# Nanobody variants against the antitoxin Xre-like helix-turn-helix domain-containing protein

The target is an antitoxin Xre-like helix-turn-helix domain-containing protein from Gammaproteobacteria.

Target sequence: MYNQDVTARRGIAQLALKGFFNMASRWQLTRPEAMTLLGLTATSTYANWKNGKTGTIPRDTLERISYLLNIDDSLRAYLPTDTAIIQRLRHPQTPHEKSTSFIERMLQGNVIDIYLVQQELLQHGEQARKQAG

Starting nanobody, numbered sequentially: QVQLVESGGGLVQPGGSLRLSCAASGFISPNYSDNWVRQPPGKGLEWVSGISPKDGDTTYADSVEGRFTIIRDNDKKMVYLQMTSLKTEDTAVYYCARYTILTLLGKPDHEGQGTQVTVSS

Predicted structure:
């Protein structure tokens, strides 16, 4: 079950990367944070991708971007501003001061870390849409 | 239910212009793209252009960049392909198609029935 159109894969991957960098700007991510979320260690690759110079995009990267875009969508379902979204991402989930923030959980660097945050926030976003309606 | 219906095809001369329309109802996923693909006579499908649903970012195949423009009108639920400087090589059946980021695993989530574009002297 594999898409044979290499051009379509490149076009879709380019759109995914553009969406990620737009999101990264809205979240005010630093370059190290953005690289970690993409699973990159090389700054030259990051710079190339940001400028639209993409070769083959790993499936791991596409999965990360898919989850991150879903997280952003879920947060926008109930938070009205970029500032509120940034605060939600970076503020620990507490009354326990030792809780980690969503962004800290995702920055552990594995795809599963991003996936688990996505799953938690999809439930929050669905609940918010139902209550608003 | 997502439904994609293309229109606007026809016969044009080289150098001419044409605007294709796709009625694109429904919503499936926040990380999908709307795309134009084409099938030239006797050949396989060739991707032409895509547009993101949220930010409106666009991408184009090298063969059409600078000549074609993809446009999304969310209020009218329409996607357009504005084609200019048409060449005989652009002759094809044009389809609109909806892909998600992970479509690399398979076929587009949705595809219309197509509209014929013929560029001929």
């Amino acid at each position: 079950m594999y898409n044979q159109d290499v051009t379509a894969r490149r076009g879709i991957a380019q759109l995914a990367l553009k969406g990620f960098f737009n999101m990264a700007s809205r979240w005010q991510l630093t370059r190290p944070e953005a690289m970690t979320l993409l699973g990159l260690t090389a700054t030259s690759t990051y710079a190339n991708w940001k400028n639209g110079k993409t070769g083959t995009i790993p499936r791991d990267t596409l999965e990360r971007i898919s989850y991150l875009l879903n997280i952003d969508d879920s947060l926008r379902a109930y938070l009205p501003t970029d500032t509120a979204i940034i605060q939600r991402l970076r503020h620990p989930q507490t009354p326990h001061e030792k809780s980690t923030s969503f962004i800290e959980r995702m920055l552990q660097g594995n795809v599963i870390d991003i996936y688990l945050v996505q799953q938690e926030l999809l439930q929050h976003g669905e609940q918010a849409r139902k209550q608003a309606g | 239910q997502v439904q994609l219906v293309e229109s606007g095809g026809g016969l044009v001369q080289p150098g001419g212009s044409l605007r294709l329309s796709c009625a694109a109802s429904g919503f499936i996923s926040p990380n999908y793209s709307d795309n134009w693909v084409r099938q030239p006579p006797g050949k396989g499908l060739e991707w032409v252009s895509g547009i993101s649903p949220k930010d409106g970012d666009t991408t184009y195949a090298d063969s059409v960049e600078g000549r074609f423009t993809i446009i999304r009108d969310n209020d009218k639920k329409m996607v357009y392909l504005q084609m200019t400087s048409l060449k005989t090589e652009d002759t094809a059946v044009y389809y609109c198609a909806r892909y998600t980021i992970l479509t690399l695993l398979g076929k587009p989530d949705h595809e219309g029935q197509g509209t014929q574009v013929t560029v001929s002297s």

Every structure and effect on binding described here comes from computer prediction rather than measurement.

## CDR2 and CDR3 against the target's helices

Trial 1: What do I51T and K54R do in CDR2?

Result: The pair is predicted to be neutral, so the starting design remains the baseline. Binder position 51 only grazes target Leu15, as isoleucine or threonine. Lys54 brushes target Asp73, while the longer Arg54 rests on Leu69 without evident benefit.

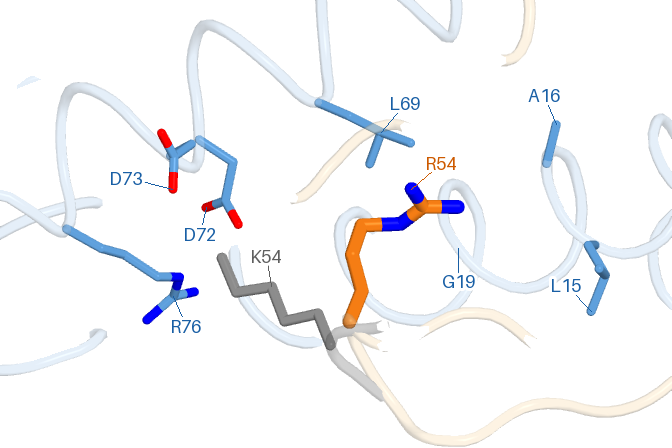
K54R near target Leu69 and Asp73, with the old side chain gray, the new one orange and target residues blue. Only one of the repeated predictions is pictured each time, with dashes for its possible hydrogen bonds; the description keeps to bonds found in a majority of the models.

Trial 2: How do G50V, bordering CDR2, and Y99F, in CDR3, fare?

Result: They are predicted to be strongly deleterious. In the baseline, Gly50 skims target Leu15 and Tyr99 lies against target Ile12. The variant gains a branched side chain and loses a hydroxyl, but cannot be placed reliably, so the cause is unclear.

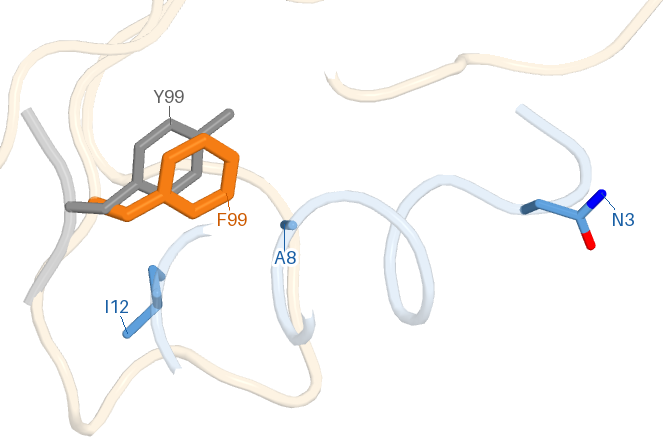
Y99F beside target Ala8 and Ile12.

Trial 3: Does L105M matter in CDR3?

Result: The predicted effect is neutral, and the baseline stands. Leu105 leans on target Arg59, whereas the more flexible methionine only brushes Gln4 and Asp5. The leucine's contact appears dispensable.

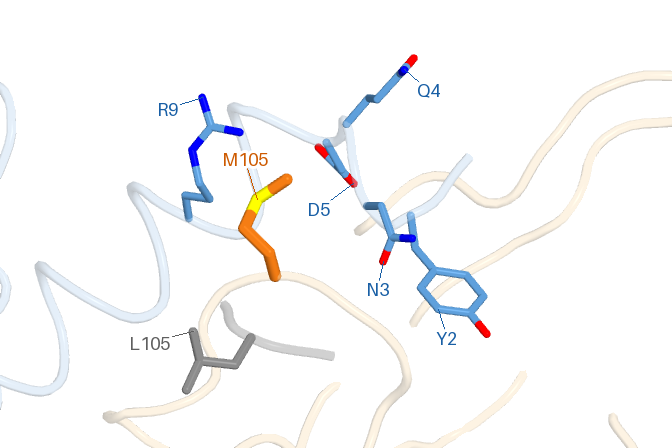
L105M near target Gln4 and Asp5, with the old binder overlaid on the new pose.

Trial 4: What about T59L, just past CDR2, with Y99I?

Result: This combination is predicted to be deleterious. Leu59 keeps threonine's contact with target Leu15 and adds Gln14, while Ile99 keeps target Ile12 and adds Tyr2. However, the binder shifts, gaining contacts at the target's N-terminus as its Leu102 leaves target Glu63. The extra contacts may come at the cost of overall fit.

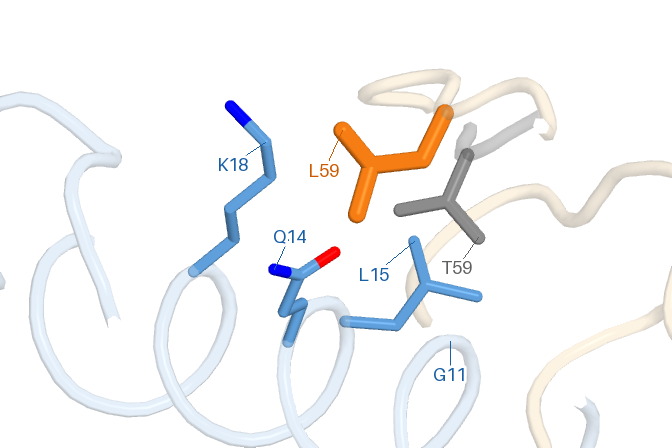
T59L beside target Gln14 and Leu15.

Trial 5: What happens with D55E in CDR2 and I101R in CDR3?

Result: The prediction is strongly deleterious, with no dependable binding pose. Asp55 normally hydrogen-bonds to target Asn22 and forms a salt bridge with Arg26, while Ile101 nestles against target Ala16, Leu62 and Ser66. A charge in that largely nonpolar patch is a plausible cause, though the longer glutamate could contribute.

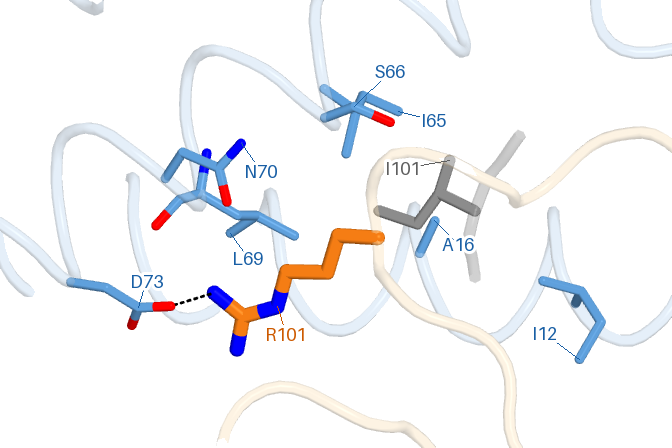
I101R among target Ala16, Ile65 and Ser66.

## The bases of the loops

Trial 6: What does T100H do early in CDR3?

Result: It is predicted to be beneficial and enters the baseline. Thr100 has no lasting target contact, and His100 only brushes target Ile12 and Ser66. Elsewhere, binder Asn31 gains packing against target Ser66, binder Pro108 meets target Tyr2, and binder Leu104 moves from target Leu62 to Arg59. The ring may act indirectly, by adjusting the loops.

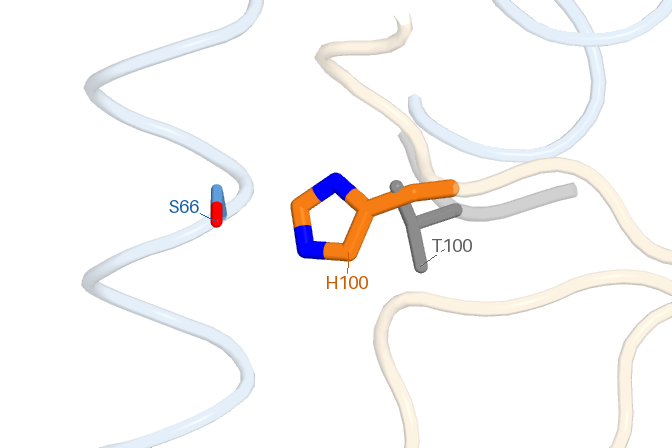
T100H near target Ser66.

Trial 7: How does G50N compare with this baseline?

Result: It is predicted to be neutral and is not kept. Where glycine merely skims target Leu15, asparagine presses against it and hydrogen-bonds to the backbone of Gly11. Binder Ser52 also takes over from Thr59 against that leucine. There appears to be room for a side chain here.

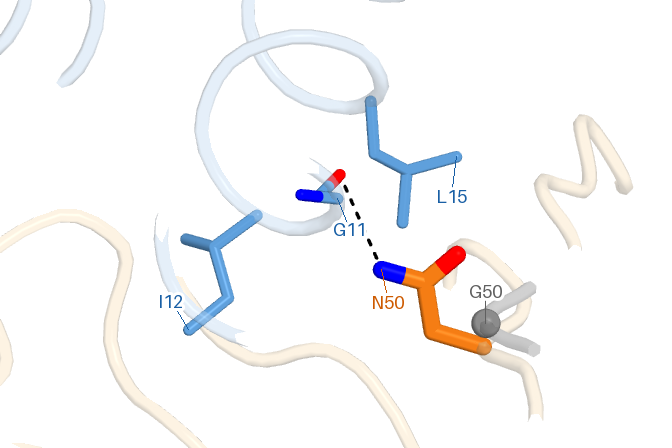
G50N beside target Gly11 and Leu15.

Trial 8: What follows from S33G in CDR1?

Result: A deleterious effect is predicted. Serine's light contacts with target Ile12 and Leu15 vanish, and binder Lys107, Pro108 and Glu111 all let go of target Tyr2. Glycine may loosen the support for neighbouring loops, though the contacts do not establish this.

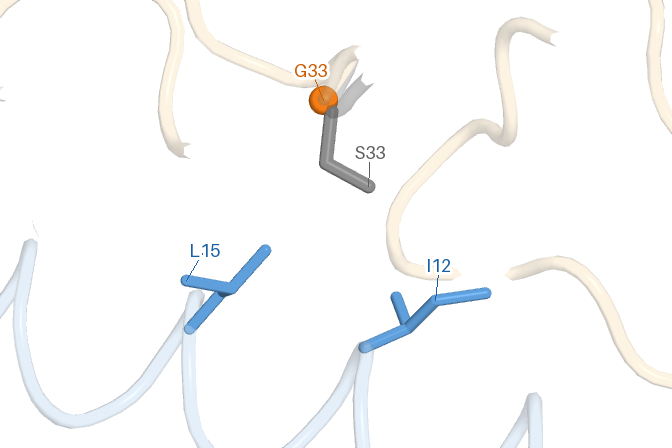
S33G near target Ile12 and Leu15.

## The central patch and its surroundings

Trial 9: What does L104W do in CDR3?

Result: The mutation is predicted to be neutral, so leucine stays. Tryptophan retains the contact with target Arg59 and spreads onto Arg9 and Leu62, but covering more surface brings no apparent advantage.

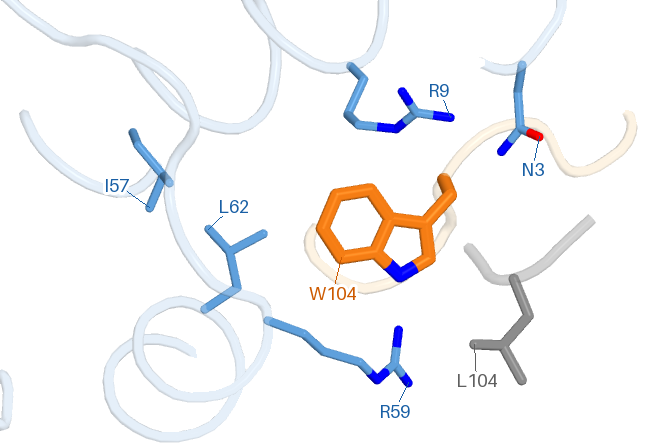
L104W among target Arg9, Arg59 and Leu62, with the old binder overlaid on the new pose.

Trial 10: How do T58I, in CDR2, and I101D fare together?

Result: They are predicted to be strongly deleterious, and no convincing complex forms. In the baseline, Thr58's backbone hydrogen-bonds to target Lys18, and Ile101 contacts target Ala16 and Leu62. Both charges at position 101 now accompany a lost pose, suggesting a need for a hydrophobic residue, although neither trial isolates it.

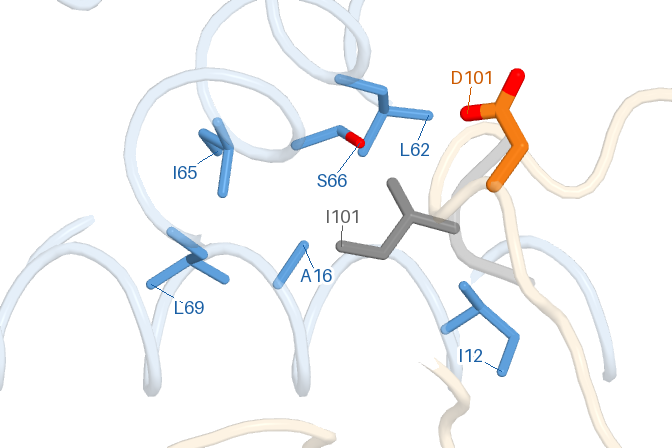
I101D among target Ile12, Ala16 and Leu62.

Trial 11: Does P30A matter in CDR1?

Result: Its predicted effect is neutral, and proline is retained. Pro30 rests on target Leu69 and Asp73, while alanine reaches only Leu69. Neither the rigid ring nor its extra contact seems essential.

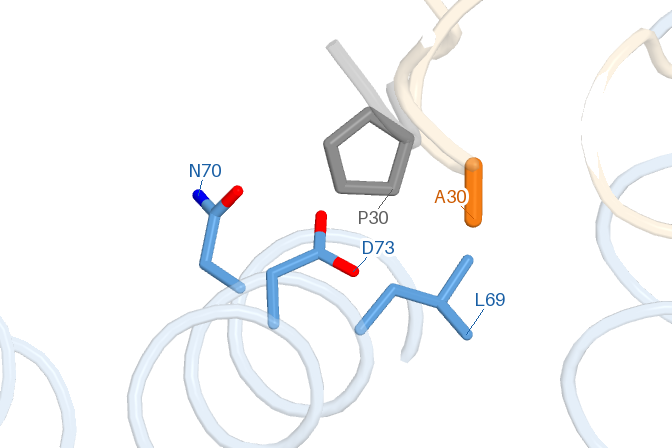
P30A beside target Leu69 and Asp73.

Trial 12: What about G50P with P108G, late in CDR3?

Result: Together they are predicted to be strongly deleterious. Pro50 makes fuller contact with target Leu15, but Gly108 gives up target Tyr2. Binder Leu45, Asp55 and Thr59 also lose packing against target Tyr2, Asn22 and Leu15, respectively. Proline could distort its strand, or glycine could slacken CDR3.

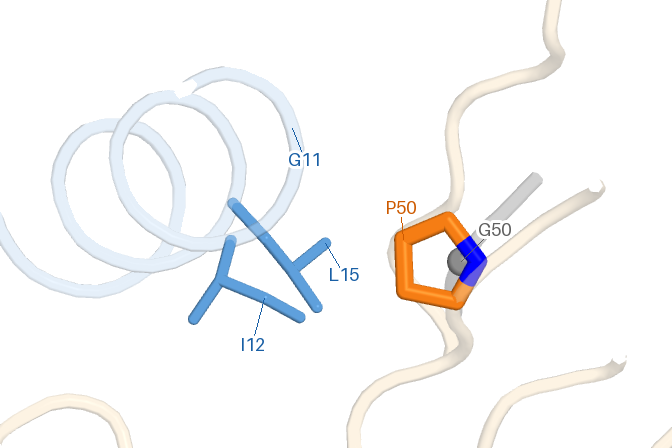
G50P beside target Gly11, Ile12 and Leu15.

Trial 13: What does T58Y do on its own?

Result: It is predicted to be deleterious. The backbone hydrogen bond to target Lys18 gives way to glancing contacts with Leu15 and Lys18, and binder Asp55 loses its hold on target Asn22 and Arg26. The bulky ring probably displaces CDR2, and new packing by binder Pro30, Ser33 and Ser52 does not compensate.

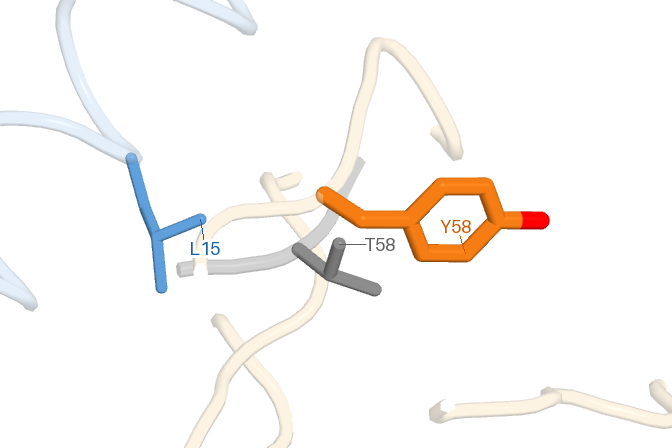
T58Y near target Leu15.

Trial 14: What happens when G50L accompanies L102F in CDR3?

Result: The pair is predicted to be strongly deleterious, leaving the binder's placement uncertain. Baseline Gly50 lies lightly against target Leu15, and Leu102 fits against target Leu62, Glu63 and Ser66. Either larger side chain might fit poorly, but the tolerated Asn50 argues against size alone as the explanation at position 50.

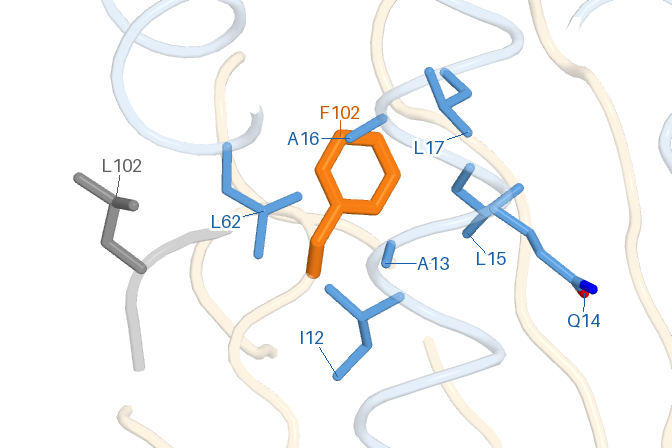
L102F near target Ile12, Ala16 and Leu62, with the variant overlaid on the earlier pose.

## The charged edges

Trial 15: How do L104R and L105D affect CDR3?

Result: They are predicted to be beneficial, and both join the baseline. Arg104 lies against target Arg59 as leucine did, despite their like charges. Leu105 grazes target Tyr2 and Asn3, whereas Asp105 grazes Asp5. These contacts do not explain the gain. It may reflect a resettled loop: binder Tyr99 gains target Ala8 and binder Leu102 gains target Arg59, while binder Leu45, Lys107 and Pro108 release target Tyr2.

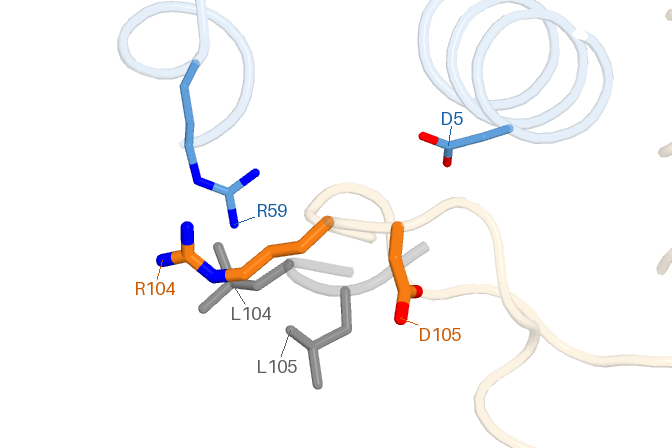
L104R and L105D near target Arg59 and Asp5.

Trial 16: What does P30R do in CDR1?

Result: The prediction is neutral, leaving the baseline unchanged. Arg30 keeps proline's contacts with target Leu69 and Asp73, adding a salt bridge to Asp72 and hydrogen bonds with Gly19 and Asp73. Its closeness to positively charged target Arg76, and the loss of binder Asp55's salt bridge to target Arg26, may offset those gains.

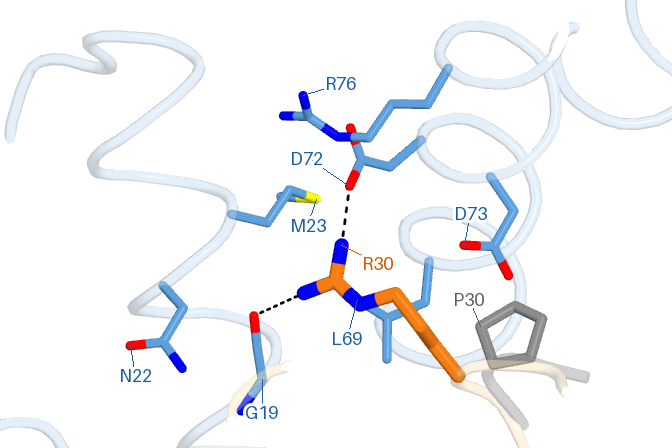
P30R among target Gly19, Asp72, Asp73 and Arg76.

## The whole interface

The best design carries T100H, L104R and L105D. It is modelled confidently and ranks far above the start in predicted binding.

Final sequence: QVQLVESGGGLVQPGGSLRLSCAASGFISPNYSDNWVRQPPGKGLEWVSGISPKDGDTTYADSVEGRFTIIRDNDKKMVYLQMTSLKTEDTAVYYCARYHILTRDGKPDHEGQGTQVTVSS

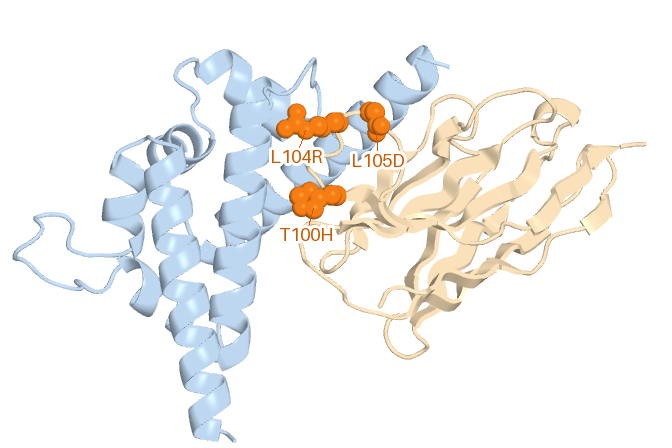
The final complex, with the target pale blue, the binder pale orange and the mutated side chains as orange spheres.

What does this target want from a binder?

The predictions favor a largely nonpolar centre, with binder Trp47 against target Thr7, Ala8 and Gly11, Tyr99 against target Ala8 and Ile12, and aliphatic Ile101 and Leu102 around target Leu62. Small polar residues surround it. Binder Asn31 hydrogen-bonds to target Ser66 and Asn70, binder Asp55 and Asp57 to target Asn22, and the backbone of binder Thr58 to target Lys18. Most of these roles are inferred from the model rather than from single mutations.

In the binder's loops, the predictions also favor Ser33, His100 and the Arg104–Asp105 pair, perhaps for their effects on loop shape. Position 30 tolerates alanine or arginine.

They disfavor glycine at 33 and tyrosine at 58. On the weaker evidence of paired mutations, they also argue against a charge at 101 and valine, leucine or proline at 50. Added contacts alone do not reliably improve predicted binding, particularly when existing ones are disturbed.